Designing an antibody against GlvR

A histidine sits among leucines and tyrosines on a helix of GlvR, an HTH-type transcriptional regulator from Thomasclavelia ramosa and the target of our antibody Fv. Every structure and verdict on binding here comes from a computed interface, and none has been tested by experiment.

The target sequence: MLINQLDDEIIKNLSQSELYILHYVYDHPDEVIDMSIQELAKAVAFSSATILRFCKKLNFSGFAEFKFALKQQNKEIANLKKPISSMDSITSLYDDID

The starting antibody: VH: QVQLQQSGAELAKPGASVNLSCKASGYDFDRYSIHWVKQRPGQGLEWIGYIKALFDETSYNQQFKDKATLTADKSSSTAYMQLSRLTYEDSSVYYCARSNIFGILFSSGIDVWGTGTTVTVSS VL: DVLMTQIPLSLPVSLGDQASISCRSSQNLLYYNGNNLLEWYLQKPGQSPKLLIYKGSNRFSGVPDRFSGSGSGTDFTLKISRVEAEDLGVYYCFQSLHTPLTFGSGTKLEIK

Predicted complex (target, then binder):
């Protein structure tokens, strides 16, 4: 998960703009995965270059790799939040097969 | 050195309001949340809420939502708590304290505490 | 609200004894990143609380190694291997995952 790739040393090295980007991503994880770098830059009122520096400080090659990691995290968190009763039902397991 | 300097003791009558301040020094105020914590005489600790000044974001314990208002001034590195409609039950020591602004991700706990402000509500 | 139950509420000891304090959370404190959002604080008489342990088991900077935290999920323990006079006071567990953030009721560590 993306949150497992973050450590305290990375966070200490983020600029204030990059902290705001991280906060925005944390608050809007499902919206960000559908944005271009220009759309995110506009949403946070920073440049695309700032977004790219943020991604690189988090050890991604760029925004596309960052979005892929965020999408995987969103999927993992969504699976962990599924209601236990609907996941434990044998009927729900077989409804999707046939 | 990292410090949270809290304002002096307050004596107030029931129904009044008080404003408590918490001045941060020795660190970047924008990288931390400021928590407020109540302790009645001889009692335990109650979390009131926090403010993240960089994001202009607050979170409140529902018990205190109509009692406490949290604000901050980034330019002076000062957090404030207003307590309104005071009753005798509001007589307590109130602490401010800091934690990482992304506390769930990078918790190192509430690592610096102010010395507390005593509020006494008396008729 | 997450209820944090501490046992015992009062713990009389002799200096040099081992002390053990239990904290149980009514909800799971293990976050998706593997962190247990559980902390221990000591409040000495007349002082502000001070952080001892974060993430369930990590000693804060400057905390002696006679303090250890253990546990995961809902059940946590603070141990002091050899109690010293400076360890006396009230110990609080605290959960920082679920709003509202909540303290345990406290355990007073005191001399017999």
């Amino acid at each position: 998960m993306l949150i497992n790739q973050l450590d305290d040393e990375i966070i200490k090295n983020l600029s204030q703009s990059e902290l705001y980007i991280l906060h925005y991503v944390y608050d809007h994880p499902d919206e960000v995965i559908d944005m271009s770098i220009q759309e995110l830059a506009k949403a946070v009122a920073f440049s695309s270059a700032t977004i790219l520096r943020f991604c690189k400080k988090l050890n991604f090659s760029g925004f596309a790799e960052f979005k892929f990691a965020l999408k995987q995290q969103n999927k993992e968190i969504a699976n962990l939040k599924k209601p236990i009763s609907s996941m434990d039902s044998i009927t729900s397991l077989y409804d999707d097969i046939d | 050195q990292v410090q949270l300097q809290q304002s002096g003791a307050e004596l107030a009558k029931p129904g009044a309001s008080v404003n408590l301040s918490c001045k941060a020094s020795g660190y970047d105020f924008d990288r931390y949340s400021i928590h407020w914590v109540k302790q009645r005489p001889g009692q335990g600790l109650e979390w009131i809420g926090y403010i993240k000044a960089l994001f202009d974001e607050t979170s409140y314990n529902q018990q205190f939502k109509d009692k406490a208002t949290l604000t901050a001034d980034k330019s002076s590195s000062t957090a404030y708590m207003q307590l309104s409609r005071l009753t005798y039950e509001d007589s307590s020591v109130y602490y401010c304290a800091r934690s990482n602004i992304f506390g769930i991700l990078f918790s190192s706990g509430i690592d610096v505490w102010g010395t507390g402000t005593t509020v006494t509500v008396s008729s | 609200d997450v209820l944090m139950t501490q046992i015992p509420l009062s713990l009389p000891v002799s200096l040099g004894d081992q002390a053990s304090i239990s904290c149980r959370s009514s909800q799971n404190l293990l976050y998706y990143n593997g962190n247990n959002l559980l902390e221990w604080y000591l409040q000495k008489p007349g002082q502000s609380p001070k952080l001892l342990i974060y993430k369930g088991s990590n000693r804060f900077s400057g905390v002696p190694d006679r303090f250890s935290g253990s546990g995961s999920g809902t059940d946590f323990t603070l141990k002091i291997s050899r109690v010293e006079a400076e360890d006396l006071g009230v110990y609080y567990c605290f959960q920082s995952l679920h709003t509202p953030l909540t303290f345990g009721s406290g355990t007073k560590l005191e001399i017999k």

Antibody residues carry H: or L: for the heavy or light chain, target residues carry no prefix, and numbering is sequential along each chain. Initially, CDR-H2 lies against the helix bearing that histidine, H23, while CDR-H3 reaches from there to the target's N-terminal segment and CDR-L1 meets I3, I77 and L80.

What happens with L:Y32S and L:N33R, when the tyrosine rests on I77, L80 and K81 and the asparagine on I3? The candidate is predicted to bind more tightly and becomes the best design so far. The pose shifts: L:R33 lies against E76 and hydrogen-bonds to it through its own backbone, while L:Y31 gains I77. The small serine may let the loop resettle, though neither mutation is tested alone.

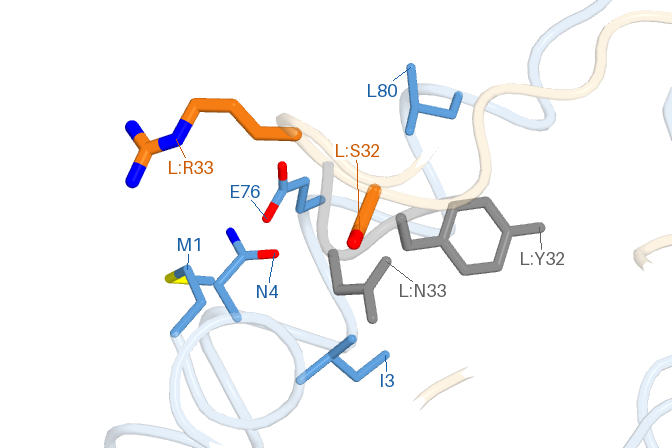
L:Y32S and L:N33R near I3, E76 and L80, with the old binder overlaid on the new pose, old side chains gray, new ones orange and target residues blue. Dashes in these pictures mark polar contacts in a single prediction; some don't hold up in repeat predictions, and the text doesn't count them.

H:F106 touches L6, I11 and Y26 and shares a backbone bond with D8, L:Y31 touches I3 and I77, and L:R33 meets E76. How do H:F106Y, L:Y31A and L:R33N fare? They rank far lower. The new tyrosine keeps only I11, the alanine loses steady contact, and the asparagine moves to N4. Lost hydrophobic packing probably outweighs the new hydrogen bonds.

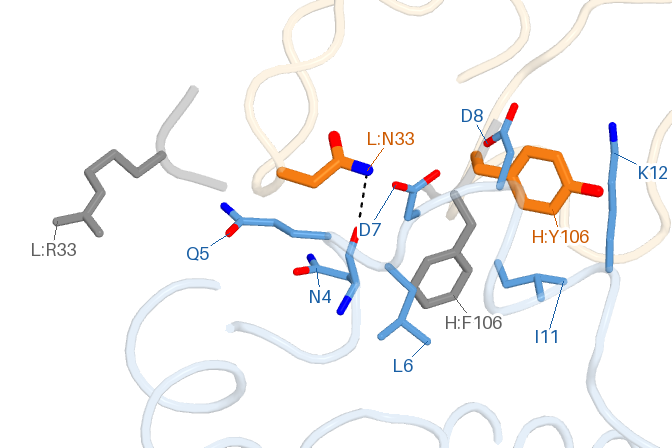
H:F106Y and L:R33N near N4, L6, D8 and I11.

H:F102 nestles among I11, L19, L22, H23 and Y26. What follows from H:F102K, alongside H:Y50R and L:L97T at positions without steady contact? The set is predicted to be very harmful, and no reliable pose emerges. Burying a charge in that largely hydrophobic patch is a plausible cause.

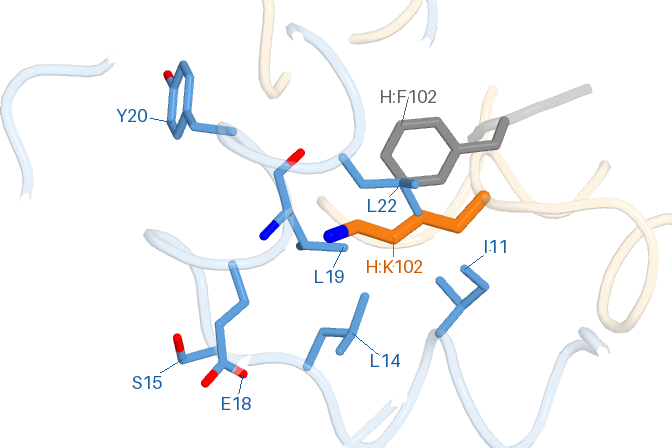
H:F102K overlaid on the earlier pose, near I11, L19 and L22.

And H:F102L in the same patch, paired with L:L30V at a contact with L80? Predicted binding is much weaker. The valine keeps L80, but the new leucine loses H23 and Y26, and H:L54 slips off Y20. Hydrophobicity alone may be insufficient without the reach of a ring.

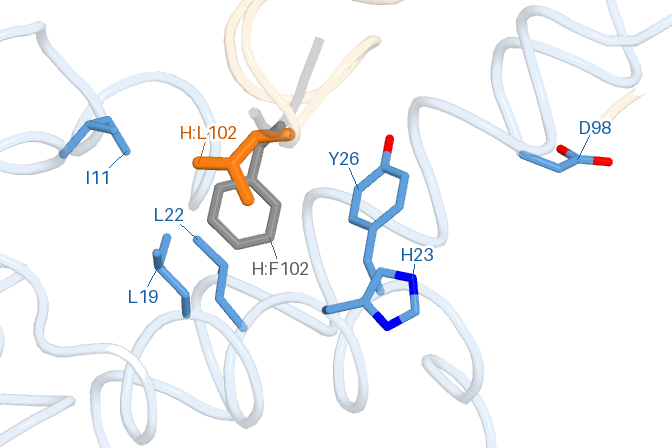
H:F102L among I11, L19, L22, H23 and Y26.

H:R31 bonds to the backbone of I11 and L14 and touches L19, H:Y32 grazes K12, and H:L54 covers Q16, L19 and Y20. What do H:R31S, H:Y32G and H:L54S do? They are predicted to impair binding severely, leaving the antibody's placement uncertain. Such short residues probably cannot span the same gaps.

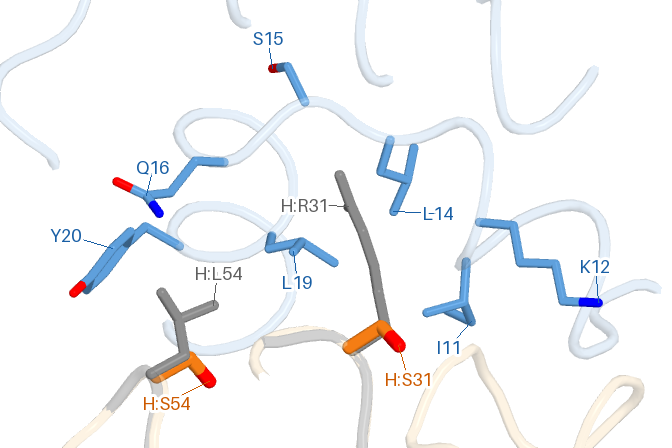
H:R31S and H:L54S overlaid on the earlier pose, near I11, L14, L19 and Y20.

H:D30 hydrogen-bonds to Q16, H:F106 lies on L6, I11 and Y26, and H:S107 brushes D8. Where do H:D30I, H:F106H and H:S107R lead? They are predicted to be roughly neutral and are not kept. Isoleucine leans on Q16, histidine retains L6, and arginine only skims D7 and D8. A positive charge near those aspartates might offset the lost packing.

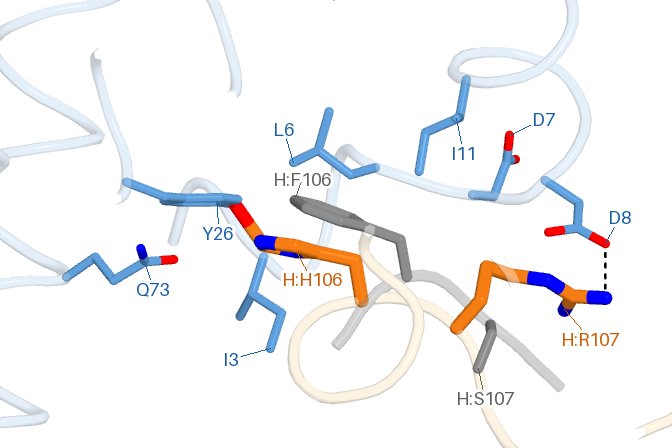
H:F106H and H:S107R near L6, D7, D8 and I11.

D8 also has a hydrogen bond with H:N100 and a glancing contact with H:S108. What of H:N100Y with H:S108N? This candidate ranks lower. H:N108 takes over the bond to D8 and the tyrosine reaches I11 and K12, but H:F102 loses I11 and H:F106 loses L6. The added bulk may displace its neighbours.

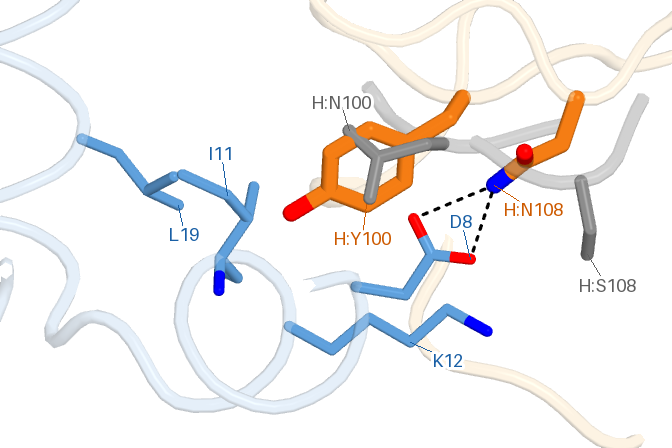
H:N100Y and H:S108N near D8, I11 and K12.

H:I101 has no lasting target contact, whereas L:R33 meets E76. How will H:I101G and L:R33L turn out? The pair is predicted to be strongly deleterious, with no dependable pose. Glycine could loosen CDR-H3, and leucine gives up a charge near E76, but these possibilities cannot be separated.

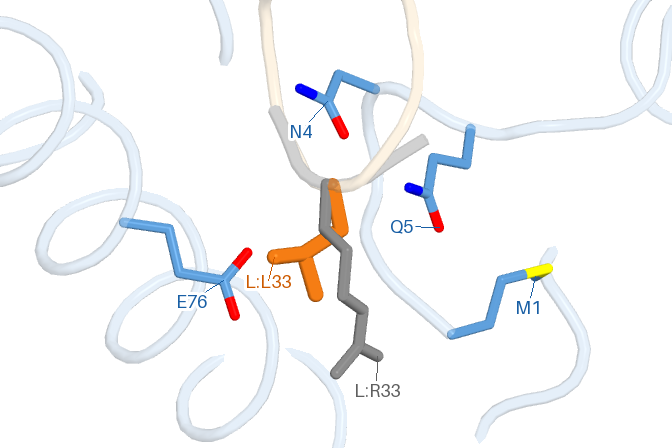
L:R33L near N4, Q5 and E76.

What if H:L54W replaces the leucine on Q16, L19 and Y20, H:S107Y the serine skimming D8, and L:H98W a histidine without steady contact? The candidate ranks far lower and cannot be placed with confidence. The larger rings may crowd the interface, particularly where the leucine already fits against the helix.

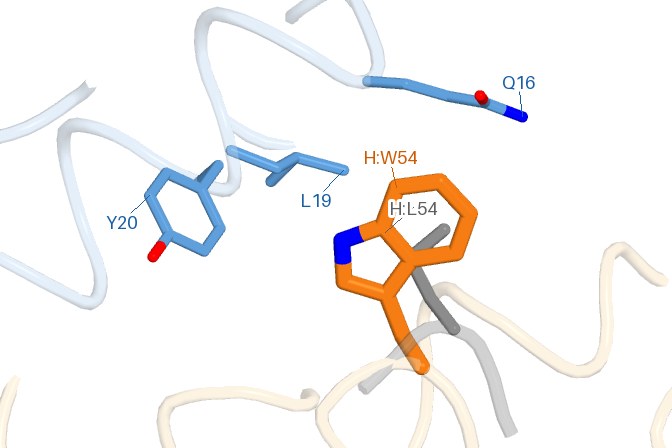
H:L54W beside Q16, L19 and Y20.

H:I104 has no stable partner, H:F106 covers L6, I11 and Y26, and H:S108 just reaches D8. What comes of H:I104K, H:F106H and H:S108R? They are predicted to improve binding, and all are carried forward. The lysine rests on Y26 and bonds to it through its own backbone, the histidine hydrogen-bonds to D8, and the arginine forms a salt bridge with D8. H:F106H also appears in the earlier neutral set, so its company seems to matter: arginine may reach the carboxylate better from H:108 than from H:107.

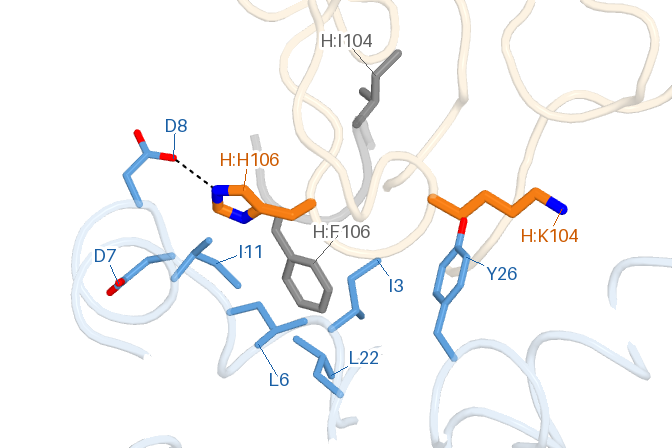
H:F106H and H:I104K near D7, D8, I11 and Y26.

H:F55 lies across L19, Y20 and H23, and H:F102 now touches L19, L22 and H23. How about H:F55L with H:F102W? Binding is predicted to be far weaker, and no trustworthy pose results. Shrinking one side chain while enlarging the other may spoil the fit around H23.

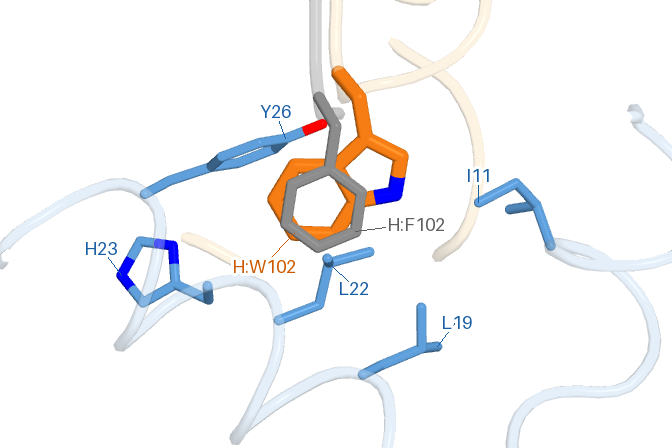
H:F102W near L19, L22, H23 and Y26.

H:L54 and H:F55 together cover Q16, L19, Y20 and H23, while H:L105 touches L6 and Y26. What should we expect of H:L54M, H:F55I and H:L105R? They rank far lower. Methionine slides from Q16 toward H23, isoleucine loses L19, and arginine bonds to the backbone of Y26 but leaves L6. H:K52 replaces H:E57 as the hydrogen-bond partner of H23. The new polar contacts apparently cannot repay the disturbed packing.

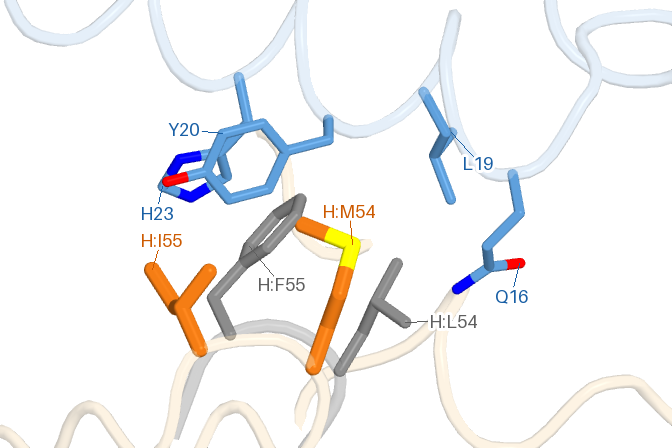
H:L54M and H:F55I beside Q16, L19, Y20 and H23.

By now H:N100 has no steady contact, and H:G103 only grazes Y26. What do H:N100S and H:G103P bring? They are predicted to be beneficial and join the best design so far. Their own contacts are unchanged and do not explain this. Elsewhere, H:R31 gains packing on I11 and K12 and H:L105 on N4, although H:F102 loses L19, H:H106 loses D7 and L:Y31 loses I3. Proline restricts the backbone and may steady a useful loop shape.

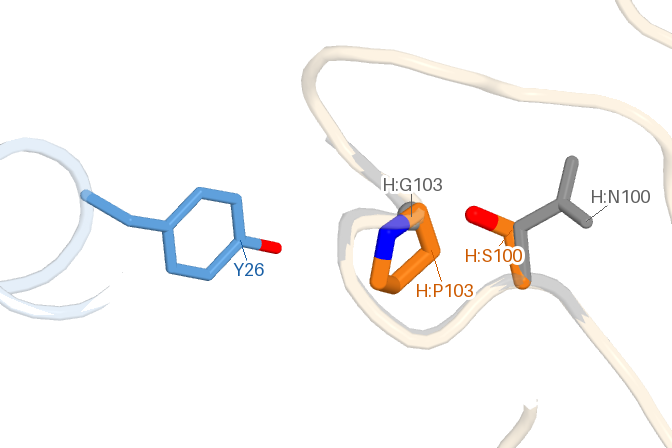
H:G103P and H:N100S with Y26.

H:F55 still covers L19, Y20 and H23, H:F102 meets L22, H23 and Y26, and the backbone of L:R33 now bonds to Q5. How do H:F55Y, H:F102Y and L:R33W compare? They are predicted to be very harmful, and the pose is unresolved. The hydroxyls may be costly to bury, or the tryptophan may intrude.

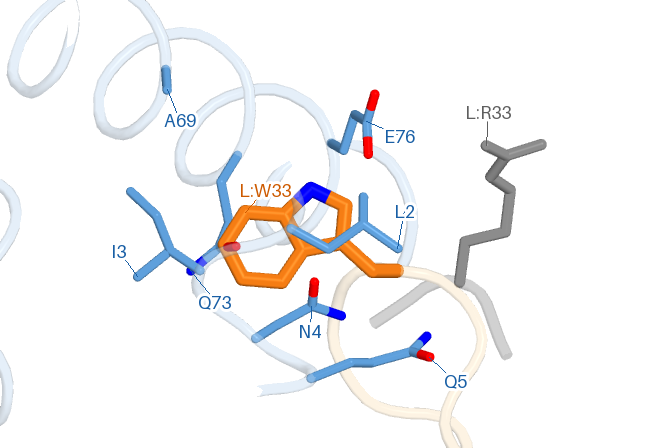
L:R33W overlaid on the earlier pose, near I3, N4, Q5 and Q73.

And if L:R33W, at that Q5 contact, instead accompanies H:P103I at the edge of Y26? This candidate also ranks far lower. Tryptophan spreads over a surface including I3, Y26, L70 and Q73 and bonds to N74, while the isoleucine makes no steady contact. However, H:K104 loses its bond to Y26, and H:L105 loses I3 and its bond to Q5. Either mutation could be unseating CDR-H3.

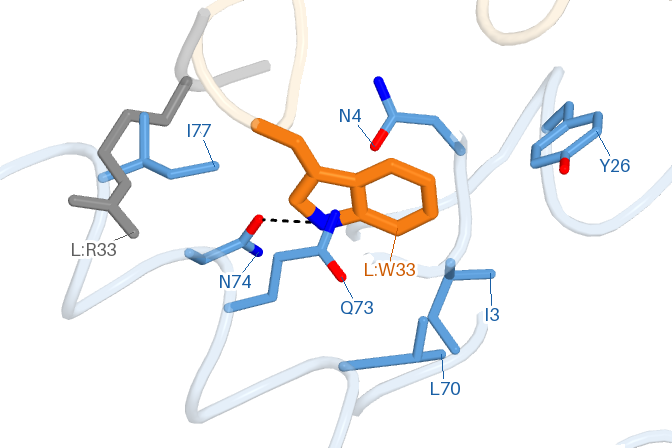
L:R33W near I3, Y26, Q73 and N74, with the old binder overlaid on the new pose.

H:L105 touches I3, N4, L6 and Y26 and pairs its backbone with those of Q5 and L6. What happens with H:L105V, plus H:F55L at the contact with L19, Y20 and H23? The pair is predicted to impair binding greatly. Valine loses I3 and the Q5 bond, and leucine loses L19, although H:F102 regains I11 and L19. Both replacements are probably too small for their places.

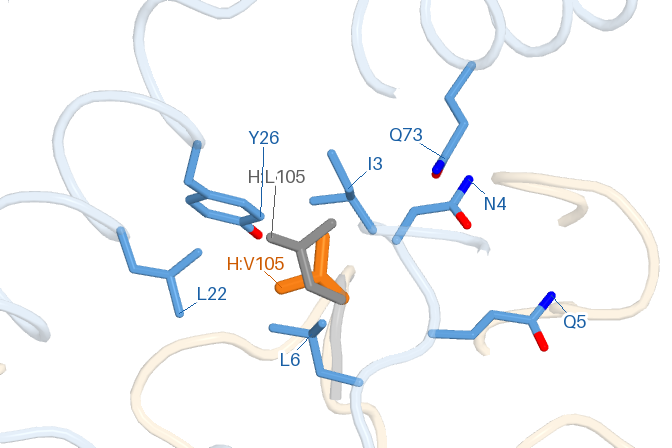
H:L105V near I3, Q5, L6 and Y26.

The best design overall carries H:N100S, H:G103P, H:I104K, H:F106H, H:S108R, L:Y32S and L:N33R. It ranks far higher than the start, and its interface is predicted with confidence.

Its sequence: VH: QVQLQQSGAELAKPGASVNLSCKASGYDFDRYSIHWVKQRPGQGLEWIGYIKALFDETSYNQQFKDKATLTADKSSSTAYMQLSRLTYEDSSVYYCARSSIFPKLHSRGIDVWGTGTTVTVSS VL: DVLMTQIPLSLPVSLGDQASISCRSSQNLLYSRGNNLLEWYLQKPGQSPKLLIYKGSNRFSGVPDRFSGSGSGTDFTLKISRVEAEDLGVYYCFQSLHTPLTFGSGTKLEIK

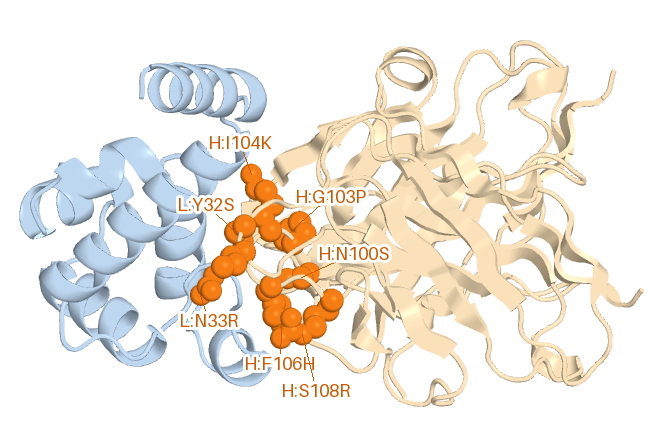
The final complex, with the target pale blue, the antibody pale orange and side chains that differ from the start as orange spheres.

So what does this target want? Along the H23 helix, the predictions favor closely fitted hydrophobic residues: leucine at H:54 and phenylalanine at H:55 and H:102, with H:R31 bonding to the nearby target backbone. At the N-terminal segment they favor leucine at H:105, its backbone paired with Q5 and L6, and polar partners for D8, namely histidine at H:106 and arginine at H:108. They also favor a CDR-H3 with serine at H:100, proline at H:103 and lysine at H:104 against Y26, and a CDR-L1 with a small L:S32 beside L:R33.

The predictions disfavor candidates that shrink, enlarge or charge the central leucines and phenylalanines, or that gain new contacts at the expense of the backbone bonds of CDR-H3. Because the mutations always come in groups, these preferences are firmer for the combinations than for any single residue.